Q: What chemical problem does this site on the ribonuclease VapC, from an unclassified Anaerolineae bacterium, pose for a binder?

A: Its largely helical surface mixes leucines with charged side chains. A binder has to cover the nonpolar carbon while leaving the nearby charges with water or a suitable partner. All structures and binding effects here are computed, and none is measured.

Q: The target sequence is: MIEQFVLDAWALLALLQAEEPAASRVRELLLEGERDQVKLLLSIINLGEVYYRVGKRSDRADATDALEKIRHLKLTIVPASDEMVMAAADLKLEYAISYADAFAVALADRTGAILVSGDPELGQLHGRIEIERLRRDE

The starting design, a 68-residue minibinder, is: LEEKRRRFREVMRRVAEASGFGYTPEQIAAMQAAMDAIDDDAFLYFYPRVGDPEAQQRQLVLFGFLAR

In silico complex, binder last:
Amino acid sequence: MIEQFVLDAWALLALLQAEEPAASRVRELLLEGERDQVKLLLSIINLGEVYYRVGKRSDRADATDALEKIRHLKLTIVPASDEMVMAAADLKLEYAISYADAFAVALADRTGAILVSGDPELGQLHGRIEIERLRRDE
Amino acid sequence: LEEKRRRFREVMRRVAEASGFGYTPEQIAAMQAAMDAIDDDAFLYFYPRVGDPEAQQRQLVLFGFLAR
Repeated sequence: MIEQFVLDAWALLALLQAEEPAASRVRELLLEGERDQVKLLLSIINLGEVYYRVGKRSDRADATDALEKIRHLKLTIVPASDEMVMAAADLKLEYAISYADAFAVALADRTGAILVSGDPELGQLHGRIEIERLRRDE
Repeated sequence: LEEKRRRFREVMRRVAEASGFGYTPEQIAAMQAAMDAIDDDAFLYFYPRVGDPEAQQRQLVLFGFLAR
């Protein structure tokens, strides 16, 4: 049984922008995932969030390039099934988090994975799921 | 082990040049430096897979992210 981690859009954007120390931690996880030492999970909703945030910051071509590269990584991209949509919606009733964050949380909750993120809103979930908090220096 | 690392760099250069990602020669050199920087245990995991096209593509993208 190997350790499982959920990455969210915050973590992937830190990787793409080389924001340290977060980017170095994400790179370590990607290396371990490629070697099958850990299992890495990503909600399709959070992949879509990366796409539009890159597209807004830059352009559609850069967003498409980022998406294509992420899809080549050894990540399990989890679909937004009916069950996942309703689990995320249910979390929205309890916590003041974005809907996209609710999908990352629901995925971590369902799988028992550690959610890897630097989003400060996720502090609300302490005790509900395990969170590895990423940091960035300014 | 030096000879295997040299072959690994050469294969990944050819894969990067043939890819649709538009890596520049400077980016490919940085990727090769990142490939040299992994420890021997990681290298011995990646090198036997150098002939597998799917593993080549995953490794290409991985080392592209590692090359910072």

How do they meet?

A: The binder's fourth helix lays Val61, Leu62, Phe65 and Leu66 across the target's leucines. Its third helix faces target Leu31, Glu34 and Arg35, and its loop residue Phe21 rests against target Glu68 and Lys69.

Q: What does changing binder glutamine 57 to asparagine do?

A: The substitution is predicted to be neutral. Both amides, in the fourth helix, only graze target His72, so shortening the side chain appears to cost little. The starting design stays.

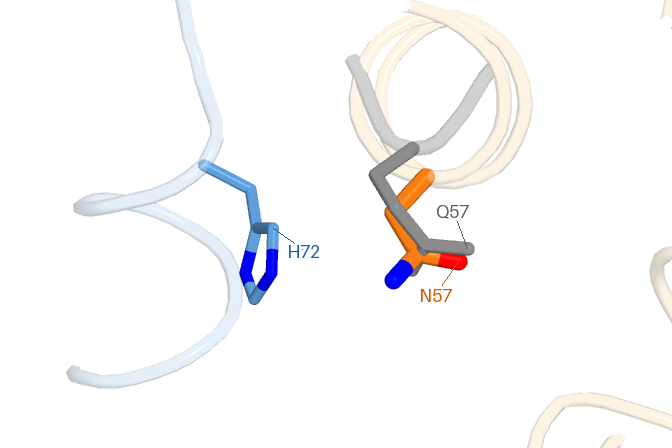
Glutamine 57 to asparagine beside target His72, with the old side chain gray, the new one orange and target residues blue. In every panel, a dashed line is a polar contact in that particular model; only those that persist from model to model count as bonds in the text.

Q: And arginine 58 to asparagine with leucine 66 to glutamate?

A: Predicted affinity falls sharply, and the variant cannot be placed reliably on the target. Arg58 had a salt bridge with target Glu34, while Leu66 lay against target Arg27 and Leu31. Losing the bridge or putting a charge beside a leucine could each hurt, and this pair cannot separate them.

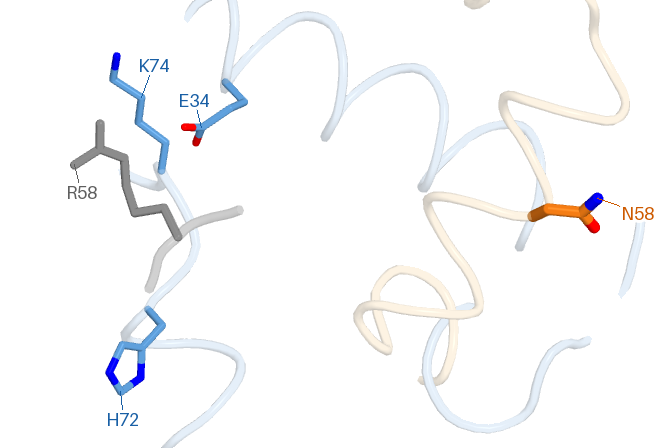
Arginine 58 to asparagine, overlaid on the earlier pose, with target Glu34, His72 and Lys74.

Q: What about alanine 42 to threonine with glycine 64 to aspartate?

A: This variant ranks better and becomes the best design so far. In the third helix, Ala42 touched only target Arg35, whereas Thr42 also hydrogen-bonds to it and reaches Leu31. In the fourth, Gly64 had no steady partner, whereas Asp64 forms a salt bridge with target Lys69. Either could supply the gain, and both are carried forward.

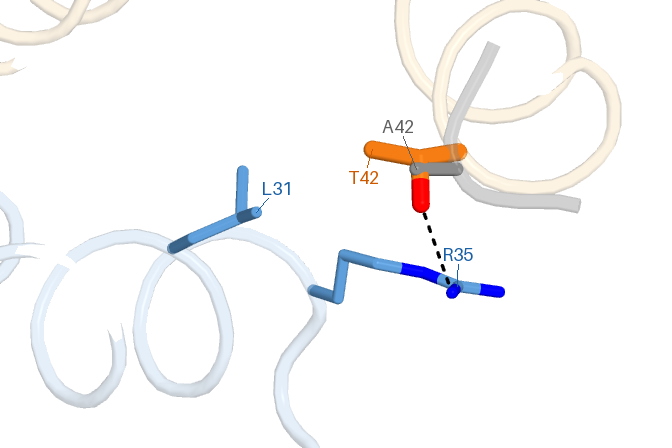
Alanine 42 to threonine, with target Leu31 and Arg35.

Q: How does phenylalanine 65 to lysine fare?

A: It is predicted to weaken binding greatly, with no dependable bound arrangement. The ring sat among target Leu15, Leu16, Leu73 and Lys69. Lysine probably fails because it brings a positive charge into a greasy hollow already bordered by one.

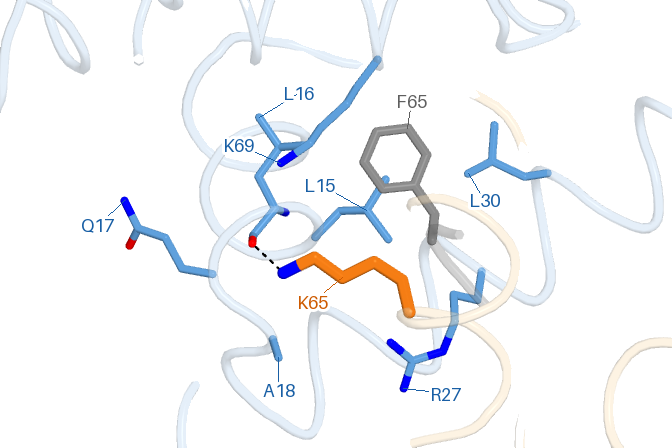
Phenylalanine 65 to lysine, with target residues including Leu15, Leu16, Leu30 and Lys69.

Q: Threonine 24 to serine?

A: Predicted affinity holds about level. Neither side chain at this binder loop position makes lasting contact with the target, so the lost methyl group presumably has no job at the interface. Thr24 stays.

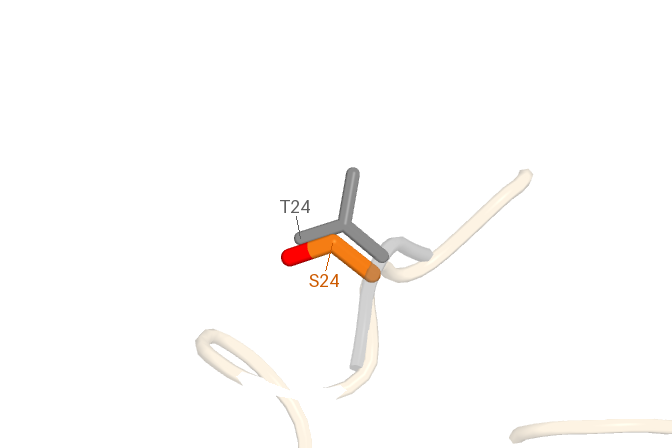
Threonine 24 to serine, with no target residue close enough to draw.

Q: What happens with tyrosine 45 to phenylalanine?

A: It scores level with the best design so far and is not kept. The ring, on the third helix, still leans on target Arg35, but the hydrogen bond to target Asp36 goes with the hydroxyl. That bond seems dispensable, perhaps because water can replace it.

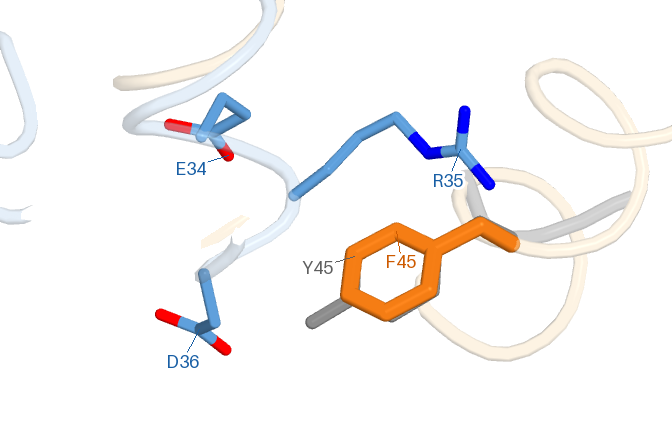
Tyrosine 45 to phenylalanine, with target Glu34, Arg35 and Asp36.

Q: And phenylalanine 21 to glutamine?

A: This is predicted to be deleterious. Phe21 lay against target Glu68 and Lys69, while glutamine merely brushes Lys69, and binder Tyr23 loses its contact with that lysine too. Long charged side chains have nonpolar stems, which a broad ring probably covers better than an amide does.

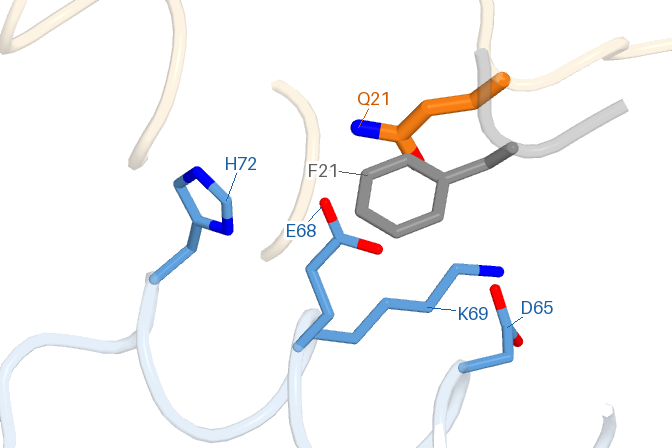
Phenylalanine 21 to glutamine, with target Asp65, Glu68, Lys69 and His72.

Q: What of aspartate 41 to glutamate with valine 61 to isoleucine?

A: The pair ranks about the same and is not adopted. Asp41, in the third helix, hardly reached target Arg35, and the longer glutamate forms a salt bridge with it. Ile61 keeps valine's contacts with target Lys69, His72 and Leu73, suggesting room for a slightly larger nonpolar group.

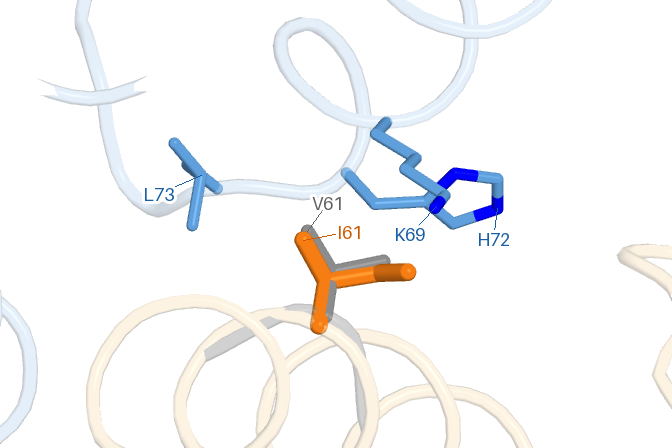
Valine 61 to isoleucine, with target Lys69, His72 and Leu73.

Q: Phenylalanine 21 to glutamate with threonine 42 to tryptophan?

A: The variant scores far below the best design so far, and its position on the target becomes uncertain. Glutamate replaces the ring with a negative charge near target Glu68. Tryptophan removes threonine's hydrogen bond to target Arg35 and may crowd Leu31. The glutamine result makes position 21 a suspect, but both could contribute.

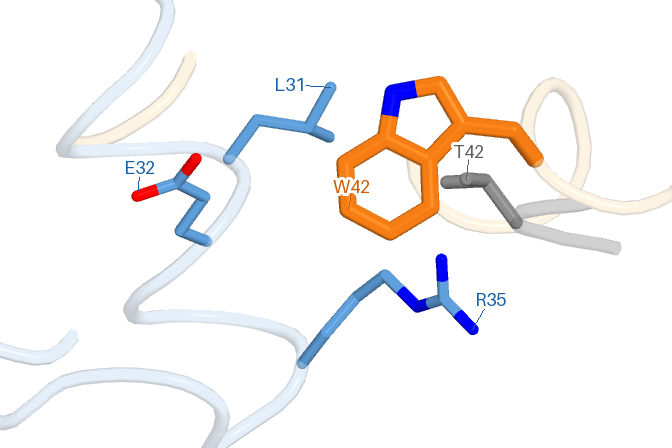
Threonine 42 to tryptophan, overlaid on the earlier pose, with target Leu31, Glu32 and Arg35.

Q: What does aspartate 41 to glutamate do alone?

A: It is predicted to be neutral, so Asp41 remains. A glancing contact with target Arg35 again becomes a salt bridge, while binder Thr42 slips off Leu31. An exposed ion pair may barely repay the cost of taking its charges from water.

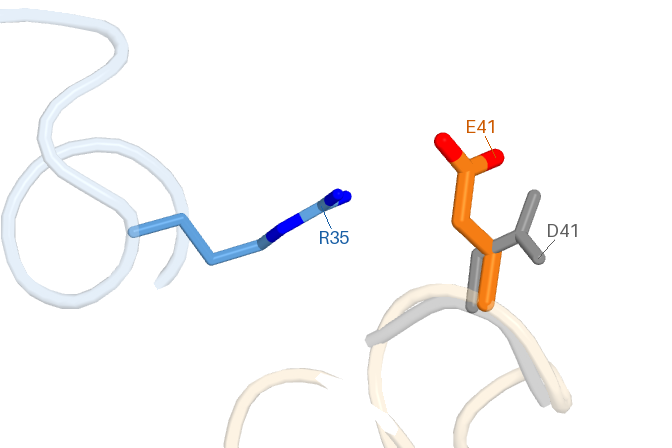
Aspartate 41 to glutamate, with target Arg35.

Q: And arginine 58 to asparagine alone?

A: Predicted affinity is essentially unchanged, and Arg58 stays. Arginine paired with target Glu34 but also sat near the like charge of Lys74. Asparagine instead hydrogen-bonds to Glu34 and to the backbone of His72, apparently an even trade. This points to glutamate 66 as the likelier cause of the earlier pair's loss, although the background design now differs.

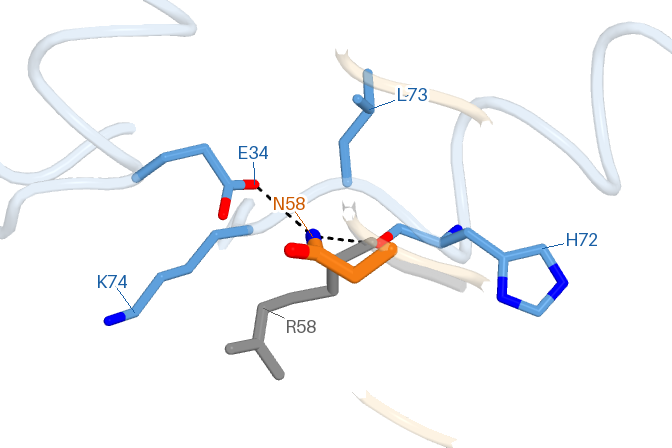
Arginine 58 to asparagine, with target Glu34, His72, Leu73 and Lys74.

Q: How does glutamine 57 to asparagine fare in the present design?

A: It again ranks about the same and is left out. Glutamine now rests more fully against target His72, and asparagine does likewise, so either amide seems adequate.

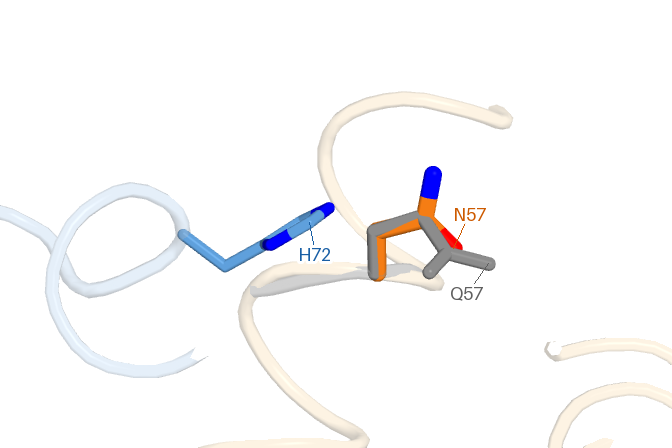
Glutamine 57 to asparagine, with target His72.

Q: Valine 61 to threonine?

A: This is predicted to weaken binding. Threonine keeps the contacts with target Lys69 and His72 but loses Leu73. It has nearly valine's shape, with a hydroxyl in place of a methyl. Since isoleucine was tolerated, the likely requirement is nonpolar carbon facing that leucine.

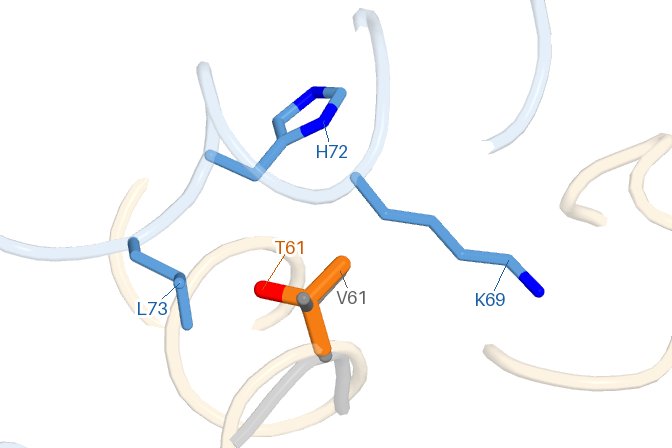
Valine 61 to threonine, with target Lys69, His72 and Leu73.

Q: What about glutamine 59 to phenylalanine?

A: Predicted affinity rises sharply, and this becomes the best design so far. Gln59, in the fourth helix, only skimmed target Glu34, whereas the ring settles against it. Binder Arg58 also closes in on Glu34, and binder Ile38 gains contact with target Leu31. The ring plausibly covers the glutamate's carbon stem and tightens the surrounding fit.

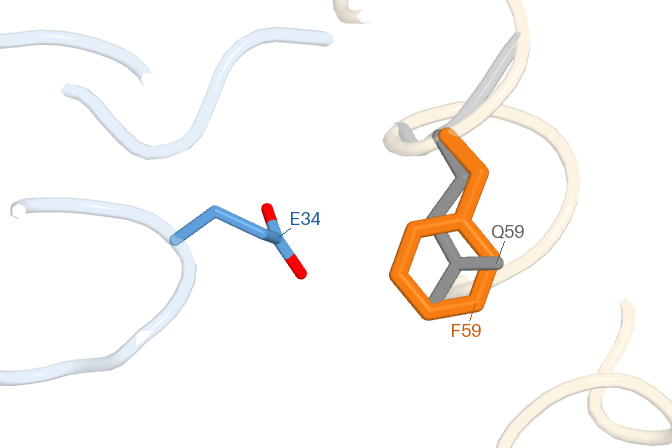
Glutamine 59 to phenylalanine, with target Glu34.

Q: Tyrosine 23 to threonine with leucine 66 to methionine?

A: The variant ranks far worse. Tyr23, in a loop, lightly touched target Lys69, and threonine has no steady partner. Met66 keeps leucine's contact with target Arg27 and adds Leu31, while binder Phe65 loses target Leu30. These small shifts do not explain so large a drop, and neither substitution can be singled out.

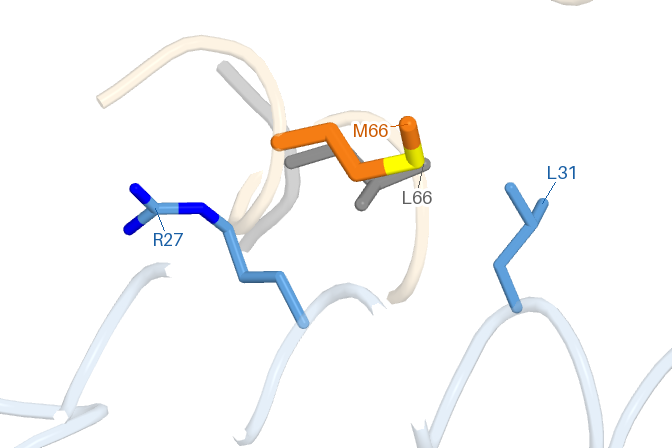
Leucine 66 to methionine, with target Arg27 and Leu31.

Q: And arginine 58 to tyrosine?

A: It scores below the best design so far. Tyrosine lies along target His72, Leu73 and Lys74 but gives up Glu34, which binder Arg49 now pairs with instead. Arginine and asparagine both make a polar link to Glu34, so that link from position 58 may matter more than a formal charge there.

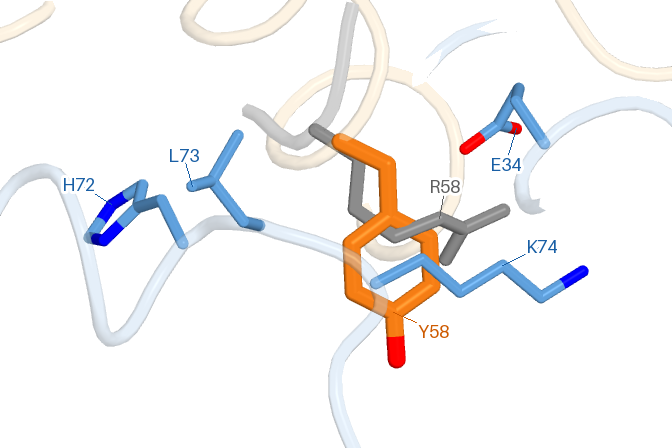
Arginine 58 to tyrosine, with target Glu34, His72, Leu73 and Lys74.

Q: Phenylalanine 46 to tyrosine?

A: The substitution is predicted to be deleterious. The ring, on the third helix, keeps its contacts with target Leu31, Glu34 and Arg35, and the hydroxyl adds a hydrogen bond to the backbone of Leu31. The contacts alone do not account for the loss, though burying a hydroxyl may cost more than the bond returns.

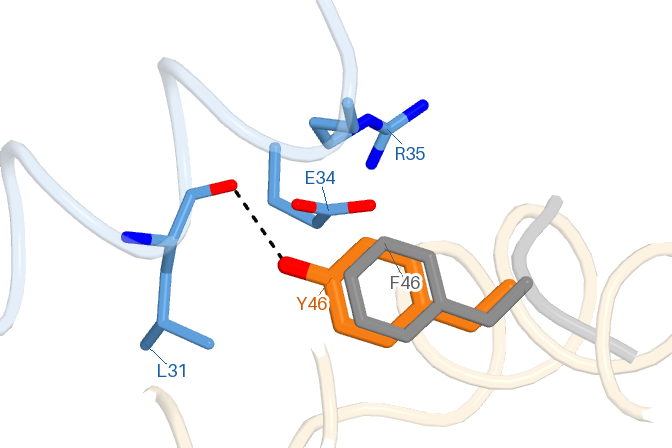
Phenylalanine 46 to tyrosine, with target Leu31, Glu34 and Arg35.

Q: What does leucine 1 to methionine do?

A: It is predicted to strengthen binding and becomes the best design so far. Neither residue at the binder's flexible tip steadily touches the target. Elsewhere, binder Tyr45 trades its hydrogen bond with target Asp36 for bonds with Glu34, while Ile38 loses target Leu31 and Phe46 loses Arg35. Any effect is indirect, and the contacts give no clear cause.

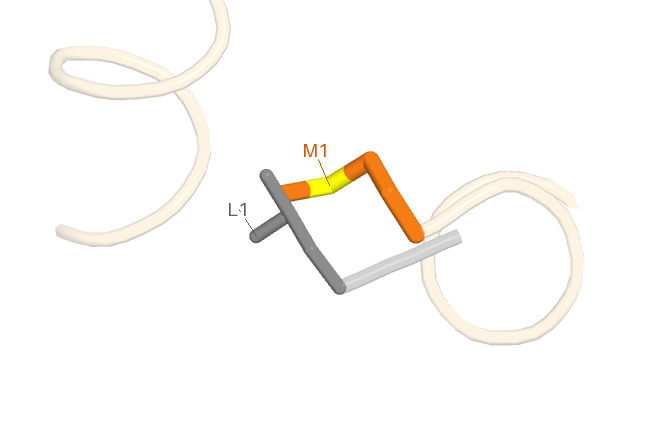
Leucine 1 to methionine, with no target residue close enough to draw.

Q: Aspartate 41 to glutamate with leucine 62 to isoleucine?

A: The pair ranks about the same and is not kept. Here glutamate, like aspartate, scarcely reaches target Arg35. Leu62 touched target Leu30, Leu31 and Glu34, while Ile62 retains only Glu34. Binder Leu66 picks up Leu31, which may compensate.

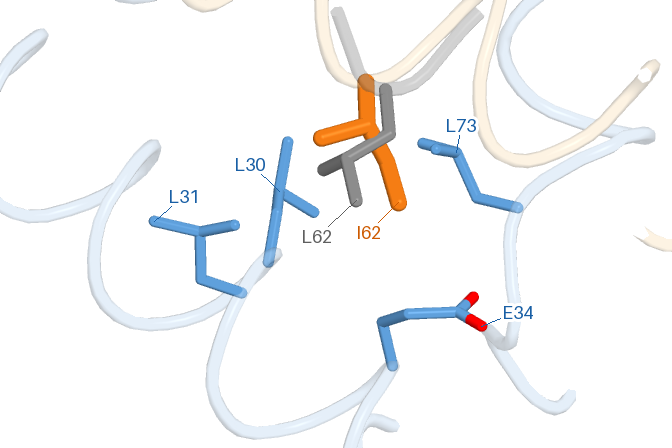
Leucine 62 to isoleucine, with target Leu30, Leu31, Glu34 and Leu73.

Q: Which design is best overall?

A: The one carrying alanine 42 to threonine, glycine 64 to aspartate, glutamine 59 to phenylalanine and leucine 1 to methionine. It ranks far better than the start, and its interface is predicted with confidence.

Its sequence is: MEEKRRRFREVMRRVAEASGFGYTPEQIAAMQAAMDAIDDDTFLYFYPRVGDPEAQQRFLVLFDFLAR

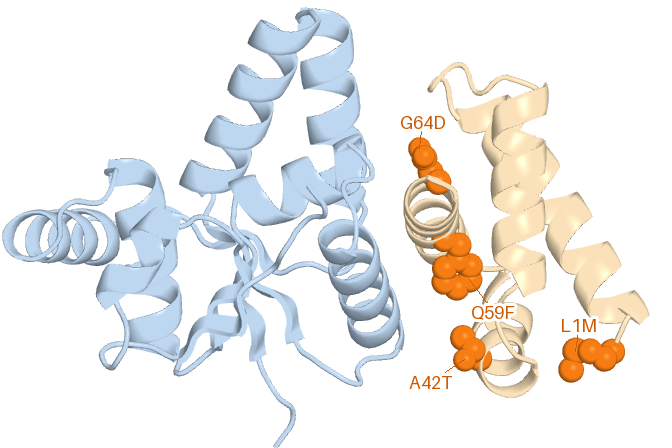
The final complex, with the target pale blue, the binder pale orange and the side chains that differ from the start as orange spheres.

Q: So what does this target want from a binder?

A: The predictions favor a nonpolar face on the fourth helix. Binder Phe65 sits among target Leu15, Leu16, Leu30, Ile70 and Leu73, supported by valine or isoleucine at 61 and by Leu62 and Leu66. They also favor phenylalanine against the target's charged side chains: at binder position 21 beside Glu68 and Lys69, and at 46 and 59 beside Glu34.

Around that core, they favor a polar partner for target Glu34 at position 58, along with Thr42 and Asp64, which meet target Arg35 and Lys69 and are supported only as a pair. Positions 24, 41 and 57 tolerate conservative swaps, and Tyr45 could spare its hydroxyl where that was tried.

They disfavor lysine at 65 and probably glutamate at 66, a polar replacement for the ring at 21, a hydroxyl at 46 or 61, and tyrosine at 58. An extra hydrogen bond or salt bridge does not by itself guarantee higher predicted affinity.